How does a small helical protein grip a surface where greasy side chains, charged groups and exposed backbone lie side by side? Burying nonpolar atoms is generally favorable, but any polar group that loses its water needs a new partner. That is the problem posed by this site on RuvC from Hippea, a crossover junction endodeoxyribonuclease.

Here is the target: MLILGVDPGSSITACGFIDPTTKKTDFDFIKFKQKTSQEEKIFGVFEFLDNAIKNFKPNEVVVESPFYSVNIKSAMVLSEIKAAVIIAAKQNNLKVFQYTPRQIKQAICGYGAADKNQVRFVLEKTLNINLKDEPLDVSDALAVALTHIYTKGL

And here is our starting minibinder: QSEEDLQAFLDAYRQFHRARRRLAEDDDDDDETYRIFRKYKAIFQRLLKELIKEEEEEEKKKKKKQ

The predicted pose of the binder on its target:
């Protein structure tokens, strides 16, 4: 069984894969230049996720549900990116689950206000991986996958 | 040793998640399950802080040697 966690972001979108039994992990990300149009980002994220799903064949997709920001434009941009992720998952007939940043921090570190370095440290030690040279988006993607695993008792 | 501290952290973390799941499954107010949850949460969070501090100090020493 393989769980795919996704951190949908407008400049970086990351995937994390975790086998709940072995804790074996894989990860990847796509990064866009600042001048990349929103339409190109939406399609690029869709292609990235569709390829990742077809290559790794996860059983479930788990997405970070970003904090609903006071900035409407930023919220709309992230919602469009998340929609591309959801479409890729549903096209491949996968169930989609969502967790908020607070839910993720609560599950991983035991409290909802944990900082991202604490989250990364727990991931590194519990999964036996090194994320120090990776974007924090990768640790966020792995964190949402691991949150789902612990929450569902997988 | 730091290896022993890491193993203690991982054991406490596993117990924390076991208790966390039990509390969610039965919607019960079992005092013993709550006690176990709080115990292992406190243990792993203390060890987490200590292990992060040790790692930061080791990196600081390596940078001074270079």
């Amino acid at each position: 069984m393989l769980i795919l966690g996704v951190d949908p972001g407008s400049s970086i979108t990351a995937c994390g894969f975790i086998d709940p039994t072995t804790k074996k992990t894989d990860f990847d990300f796509i990064k866009f230049k600042q001048k990349t149009s929103q339409e190109e980002k939406i399609f690029g994220v869709f292609e990235f996720l569709d390829n990742a799903i077809k290559n790794f064949k996860p059983n479930e997709v788990v997405v970070e549900s970003p904090f609903y920001s006071v900035n409407i434009k930023s919220a709309m941009v992230l919602s469009e990116i998340k929609a591309a992720v959801i479409i890729a998952a549903k096209q491949n007939n996968l169930k989609v689950f969502q967790y908020t940043p607070r839910q993720i921090k609560q599950a991983i570190c035991g409290y909802g206000a944990a900082d991202k370095n604490q989250v990364r440290f727990v991931l590194e030690k519990t999964l036996n991986i090194n994320l120090k040279d990776e974007p924090l988006d990768v640790s966020d993607a792995l964190a949402v996958a691991l949150t789902h695993i612990y929450t569902k008792g997988l | 040793q730091s290896e022993e501290d890491l193993q203690a952290f991982l054991d406490a973390y596993r117990q924390f998640h076991r208790a966390r799941r039990r509390l969610a499954e039965d919607d019960d107010d079992d005092d013993e399950t709550y006690r176990i949850f709080r115990k292992y949460k406190a243990i792993f969070q203390r060890l987490l802080k200590e292990l992060i501090k040790e790692e930061e100090e080791e990196e600081k020493k390596k940078k001074k040697k270079q």

The binder has 66 residues, so every residue we meet numbered above 100 belongs to the target. Binder helix 1 sets Tyr13 against the target's Ile108, Val122, Thr126 and Tyr150, while helix 2 gathers Leu48, Leu51, Ile52 and Glu55 around the target's Phe121.

In each round, a script makes substitutions in the working design, the best one so far. Every structure we discuss, and every gain, loss or lack of change, is computed rather than measured.

## Round 1: Positions 10 and 59

Leu10→Tyr + Glu59→Arg is predicted to bind worse. Leu10, on helix 1, rests against the target's Thr126, while Glu59, on helix 2, only grazes Lys132. The variant cannot be placed reliably, so we have no new contacts to tell us which substitution matters. We keep the starting design.

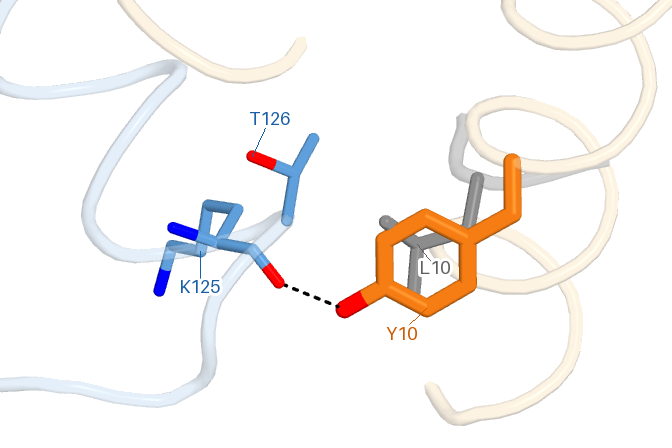
Leu10→Tyr beside Lys125 and Thr126, with the old side chain gray, the new one orange and target residues blue. Dashes in these pictures mark polar contacts in a single prediction; the description keeps to bonds found in a majority of the models.

## Round 2: Positions 9 and 21

With Phe9→Glu + Arg21→Glu, predicted affinity falls sharply. On helix 1, Phe9 brushes the target's Val122, Lys125 and Thr126, and Arg21 lies against Gly153. No dependable binding arrangement survives. Partly burying a carboxylate at position 9 may be costly, but we cannot separate the two substitutions.

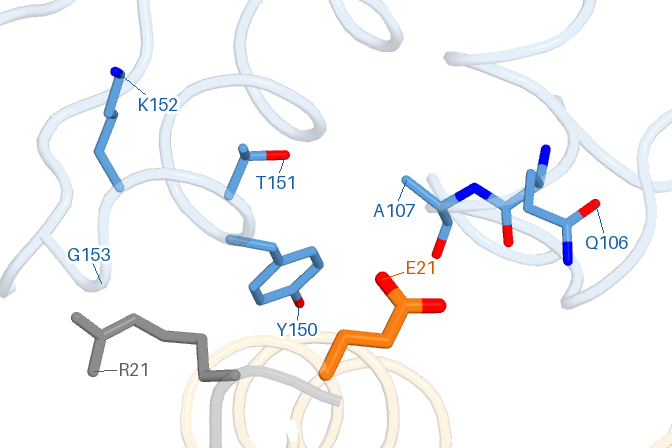
Arg21→Glu, overlaid on the earlier design's pose, near target Ala107, Tyr150 and Gly153.

## Round 3: Position 52

Ile52→Val is predicted to bind more tightly, and becomes the working design. On helix 2, isoleucine contacts the target's Phe121, whereas valine, one carbon smaller, meets Asn117 and Gln118 as well. Perhaps the smaller side chain lets the helix settle differently.

Other contacts shift too. Binder Phe9 now leans on Phe121, Leu48 reaches Cys109, and Leu10 trades Thr126 for Lys125. Meanwhile His17 loses both its packing and its backbone hydrogen bond with the target's Ala107.

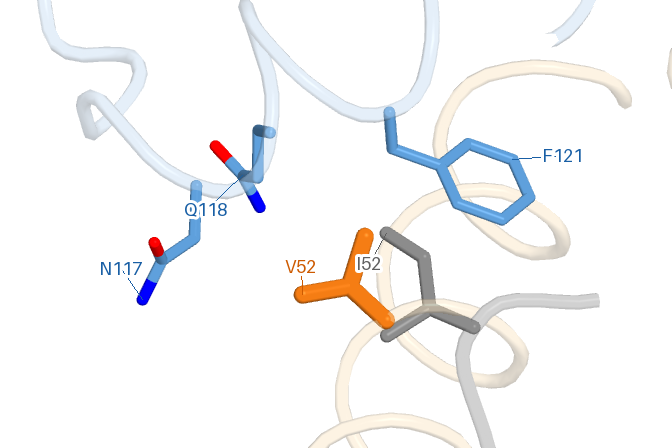
Ile52→Val with target Asn117, Gln118 and Phe121.

## Round 4: Position 44

Phe44→His is predicted to weaken binding. The phenyl ring on helix 2 covers the target's Cys109, but histidine only skims Cys109 and Gly110. A smaller, more polar ring probably fills this spot less well, and a contact gained between binder Arg21 and Gly153 does not make up the difference.

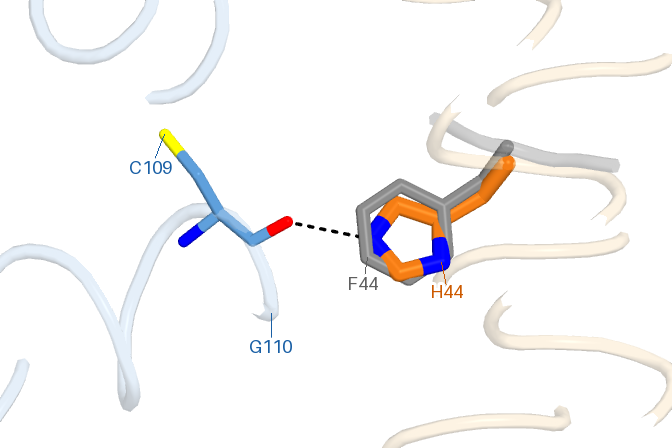
Phe44→His beside target Cys109 and Gly110.

## Round 5: Position 9

Phe9→Trp is predicted to bind far more weakly. Where phenylalanine meets the target's Phe121, tryptophan also spreads over Val122, Lys125 and Thr126, and binder Leu10 loses its contact with Lys125. The larger ring may crowd its neighbors. Notice that touching more of the target need not mean fitting it better.

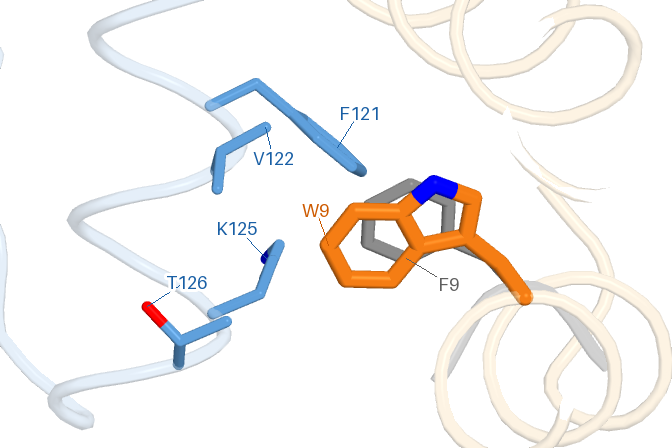
Phe9→Trp among target Phe121, Val122, Lys125 and Thr126.

## Round 6: Positions 10 and 17

Leu10→Phe + His17→Phe is predicted to be severely damaging. These helix 1 positions contact the target's Lys125 and Tyr150, respectively, and the variant has no convincing placement. Added bulk is a plausible cause, though either ring could be responsible.

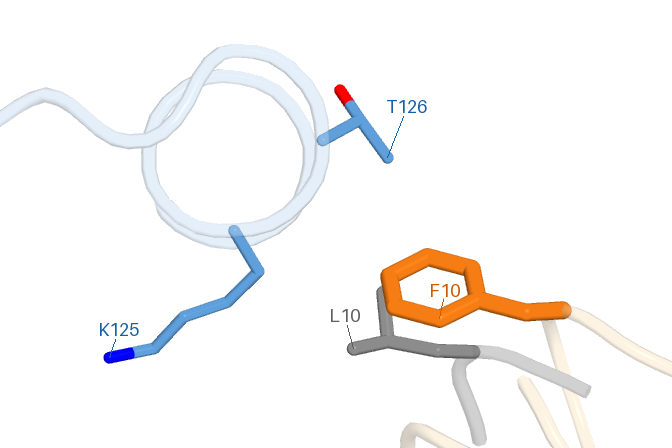
Leu10→Phe, superimposed on the earlier design's pose, beside target Lys125 and Thr126.

## Round 7: Position 44

For Phe44→Met, predicted affinity is about unchanged. Methionine lies against the target's Cys109 just as phenylalanine does, suggesting that nonpolar coverage matters more here than an aromatic ring. With no clear gain, Phe44 stays.

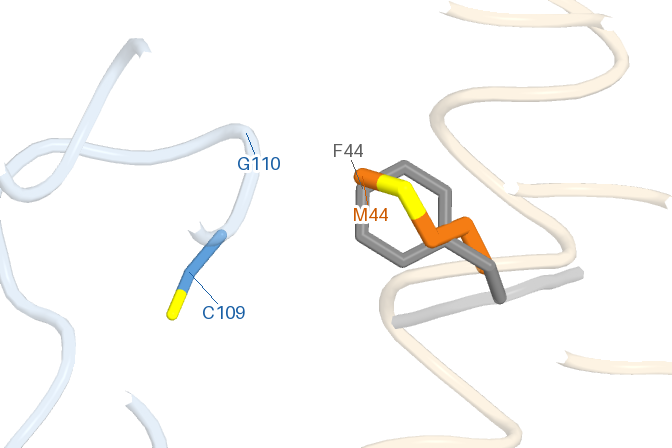
Phe44→Met next to target Cys109 and Gly110.

## Round 8: Positions 21 and 56

Arg21→Ile + Glu56→Lys is predicted to be tolerated, with little effect either way. In this comparison, neither residue at position 21 holds a steady target contact. On helix 2, Glu56 hydrogen-bonds to the target's Asn117, while lysine simply rests against it. That bond may therefore add little. We leave the working design as it is.

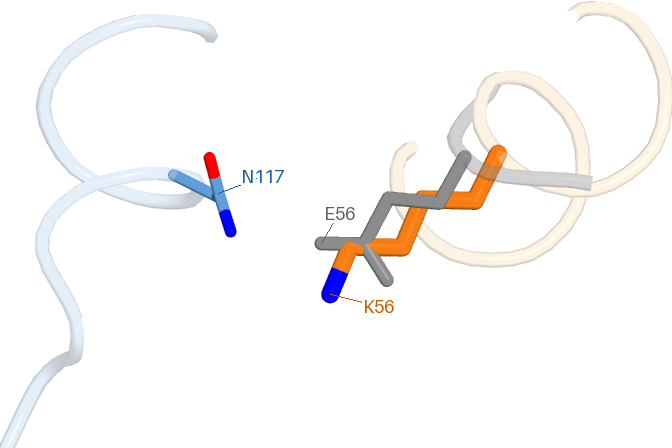
Glu56→Lys beside target Asn117.

## Round 9: Position 9

Phe9→Tyr is predicted to bind much worse. Phenylalanine sits against the target's Phe121, and adding just a hydroxyl leaves the binder without a reliable placement. The hydroxyl may lack room or a hydrogen-bond partner. Together with tryptophan, this suggests a snug, nonpolar space.

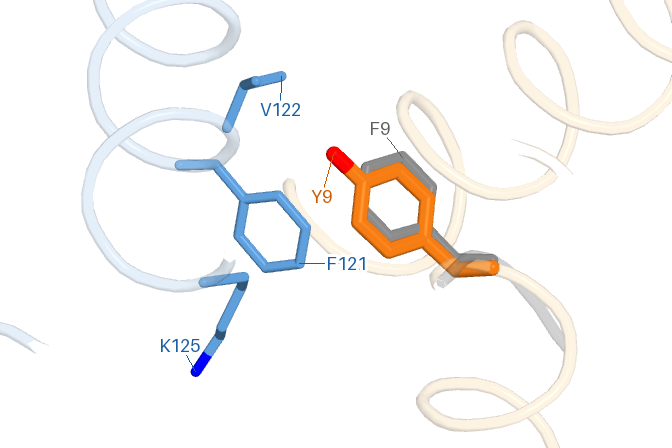
Phe9→Tyr with target Phe121, Val122 and Lys125.

## Round 10: Positions 9 and 52

After Phe9→Asp + Val52→Gln, predicted affinity falls steeply. Both original residues touch the target's Phe121, and Val52 also meets Asn117 and Gln118. The variant yields no trustworthy complex. Surrounding an aromatic ring with charged and polar groups probably sacrifices nonpolar packing, although we cannot apportion the loss.

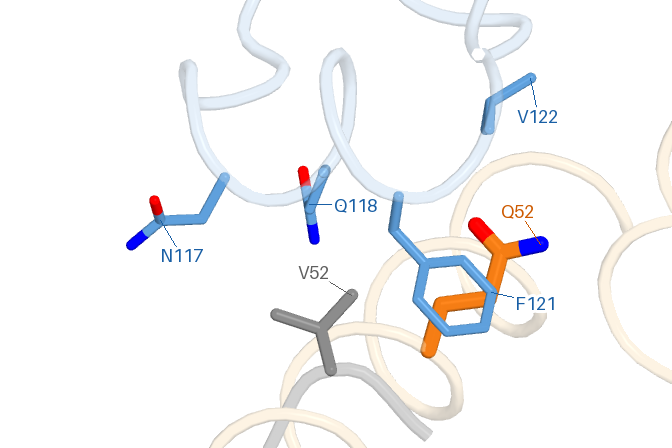
Val52→Gln, laid onto the earlier design's pose, with target Asn117, Gln118, Phe121 and Val122.

## Round 11: Position 48

Leu48→Glu is predicted to weaken binding greatly. From helix 2, leucine nestles among the target's Cys109, Gln118, Phe121 and Val122. With glutamate, the binder's position becomes uncertain. A likely reason is the loss of leucine's packing, compounded by putting a charge in mostly nonpolar surroundings.

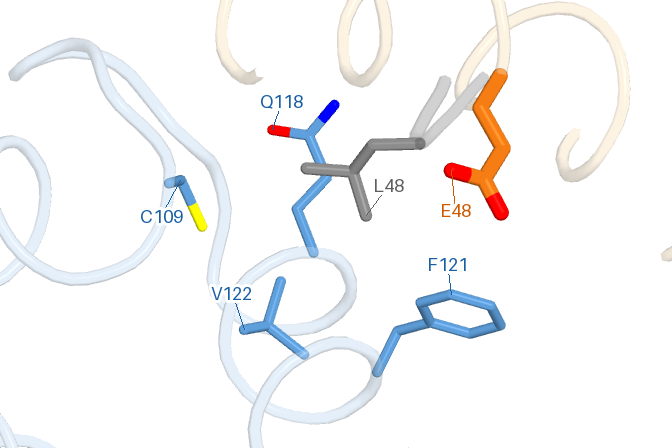
Leu48→Glu, overlaid on the earlier design's pose, among target Cys109, Gln118, Phe121 and Val122.

## Round 12: Position 17

His17→Gln is predicted to strengthen binding, and we carry it forward. Glutamine keeps histidine's contact with the target's Tyr150 and restores the hydrogen bond to the Ala107 backbone that disappeared in round 3. Its flexible amide may reach that backbone more easily than a rigid ring can. The gain comes even though binder Val52 loses touch with Asn117.

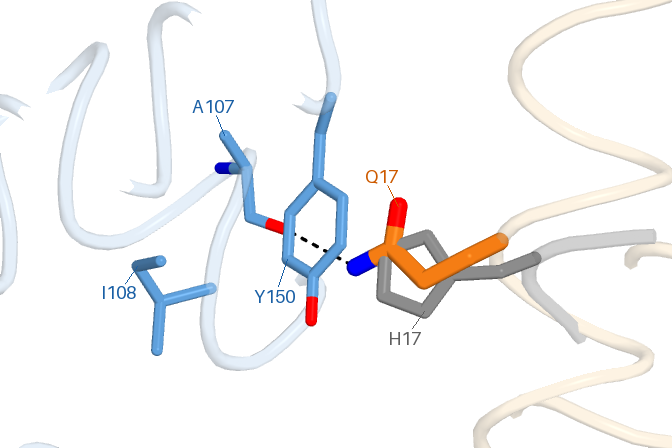
His17→Gln with target Ala107, Ile108 and Tyr150.

## Round 13: Positions 21 and 25

Arg21→Leu + Glu25→Arg is predicted to bind better, so both helix 1 substitutions join the working design. Leucine settles against the target's Gly153, which Arg21 only grazes. Arg25 brushes Lys152 and Gly153, where glutamate has no lasting contact, and binder Phe16 lets go of Gly110. Closer packing at position 21 may help, as may the altered charges, but neither substitution is tested alone.

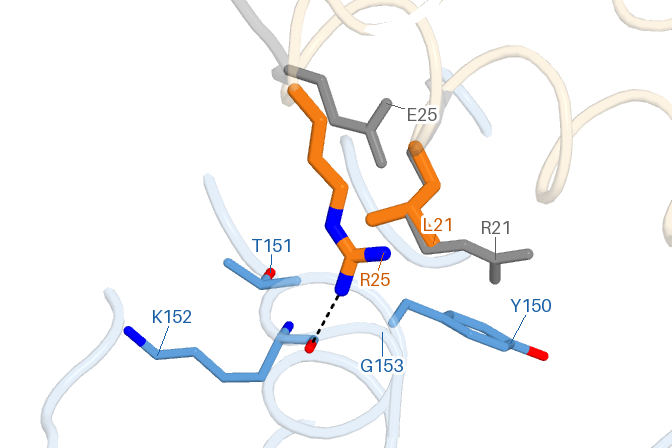
Arg21→Leu + Glu25→Arg near target Tyr150, Thr151, Lys152 and Gly153.

## Round 14: Position 56

Glu56→Leu leaves predicted affinity about level. The hydrogen bond to the target's Asn117 gives way to simple packing, as it does with lysine. This position seems to accept quite different chemistries, and we keep Glu56.

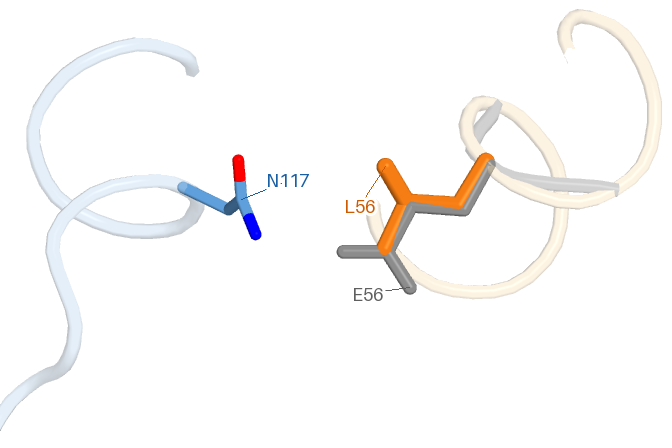
Glu56→Leu next to target Asn117.

## Round 15: Position 44

Phe44→Trp is predicted to be highly damaging. Tryptophan retains the contact with the target's Cys109 and adds Gly110, so the contacts alone do not explain the loss. Since methionine is tolerated and histidine is not, we can infer a preference for a medium-sized nonpolar side chain.

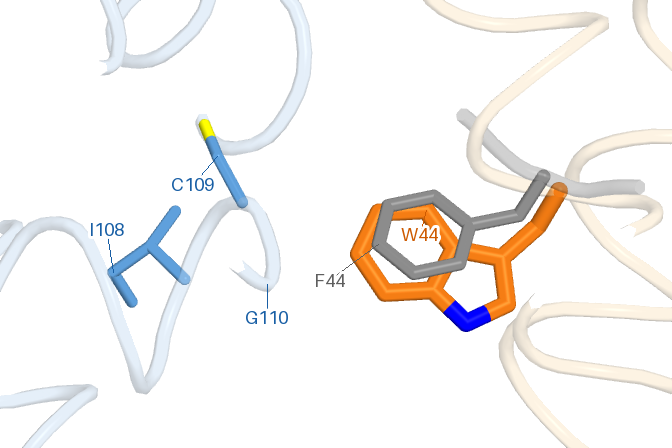
Phe44→Trp beside target Ile108, Cys109 and Gly110.

## Round 16: Position 10

With Leu10→Ser, the design is predicted to bind much more weakly. Leucine lies against the target's Lys125, while serine finds no steady partner. Binder Tyr13 also loses Thr126, although Phe16 regains Gly110. Serine is probably too short and polar to replace that packing, and it may make the helix less stable.

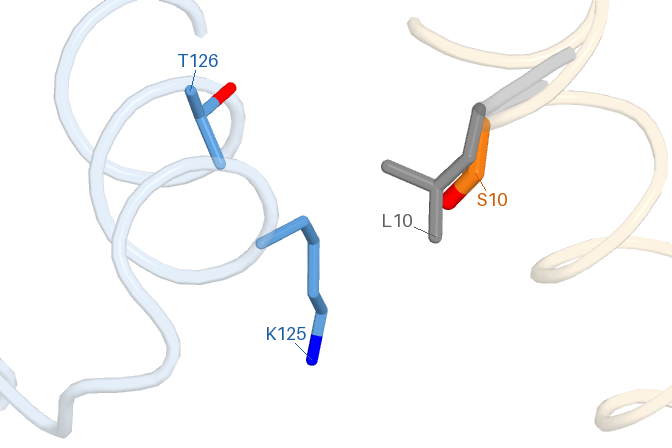
Leu10→Ser with target Lys125 and Thr126.

## Round 17: Position 48

Leu48→Ala is predicted to bind far worse. A methyl group can hardly span the target's Cys109, Gln118, Phe121 and Val122 as leucine does, and no clear binding arrangement emerges. No charge is introduced this time, which suggests that filling the space is itself important.

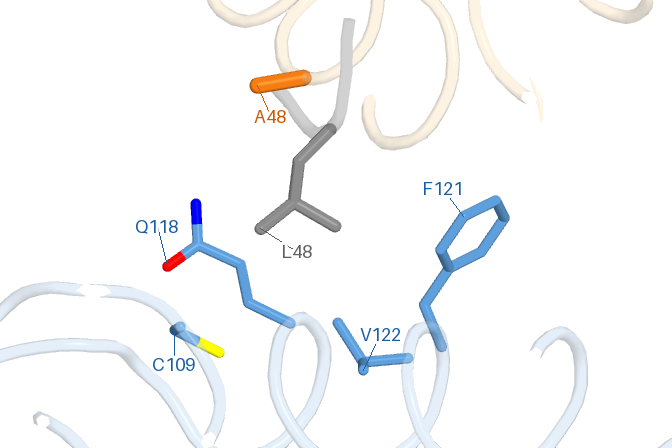
Leu48→Ala, superimposed on the earlier design's pose, among target Cys109, Gln118, Phe121 and Val122.

## Round 18: Position 59

Glu59→Arg is predicted to be roughly neutral, and Glu59 stays. In the working design, glutamate rests against the target's Lys132. Arginine instead approaches the similarly charged Arg120, where water may soften the repulsion. This points toward Leu10→Tyr as the trouble in round 1, though the surrounding design has since changed.

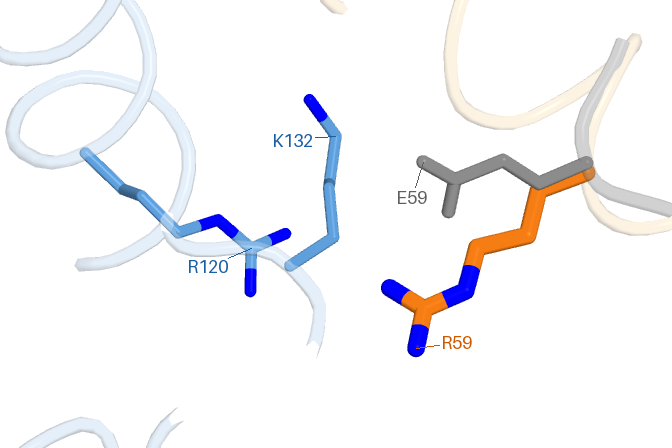
Glu59→Arg near target Arg120 and Lys132.

## Round 19: Position 51

For Leu51→Arg, predicted affinity falls a long way. Both side chains reach the target's Phe121 from helix 2, but contacts change elsewhere. Binder Tyr13 loses its packing and backbone hydrogen bond with Ile108, and binder Gln45 loses its bond to the Cys109 backbone.

In exchange, Phe9 touches Lys125, Leu10 touches Thr126, and Tyr13 hydrogen-bonds to Tyr150. The long, charged side chain may nudge the binder away from backbone contacts worth more than these replacements. We keep Leu51.

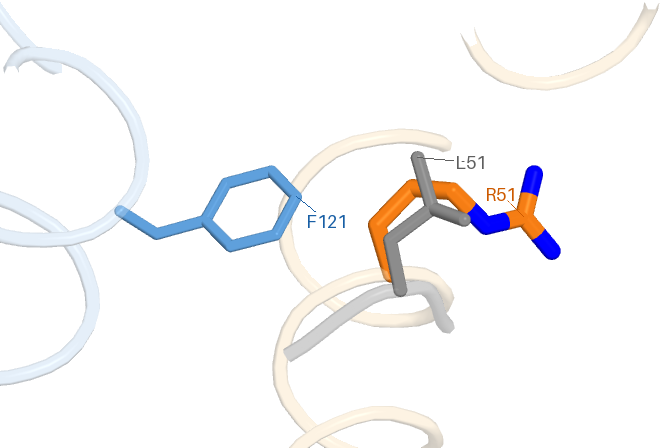
Leu51→Arg beside target Phe121.

## What this target wants

The best design overall carries Ile52→Val + His17→Gln + Arg21→Leu + Glu25→Arg. It is predicted to bind far better than the starting design, and its interface is modelled with confidence.

Here is its sequence: QSEEDLQAFLDAYRQFQRARLRLARDDDDDDETYRIFRKYKAIFQRLLKELVKEEEEEEKKKKKKQ

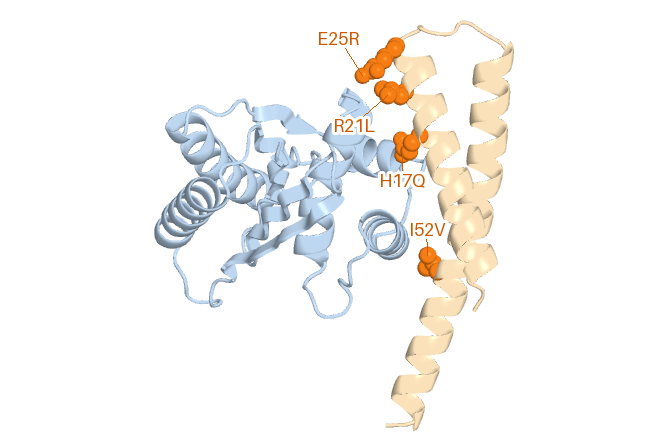
The whole final complex, with the target pale blue, the binder pale orange and side chains that differ from the start as orange spheres.

The predictions favor a closely fitted nonpolar cluster around the target's Phe121: phenylalanine at binder position 9, leucine at 48 and 51, and valine rather than isoleucine at 52. Alongside it, they favor leucine at 10 against Lys125, and phenylalanine or methionine at 44 over Cys109.

The target's exposed backbone takes polar partners. In the final model, binder Gln17, Tyr13, Gln45 and Lys41 hydrogen-bond to Ala107, Ile108, Cys109 and Gly110, respectively, although of these only position 17 is varied here. Near the target's Gly153, Leu21 and Arg25 are favored as a pair. Positions 56 and 59 appear permissive.

The predictions argue against enlarging Phe9 or giving it a hydroxyl, placing histidine or tryptophan at 44, cutting back the leucines at 10 and 48, and putting charge at 48 or 51. They favor side chains sized to fit the nonpolar patch while leaving the neighboring backbone hydrogen bonds intact.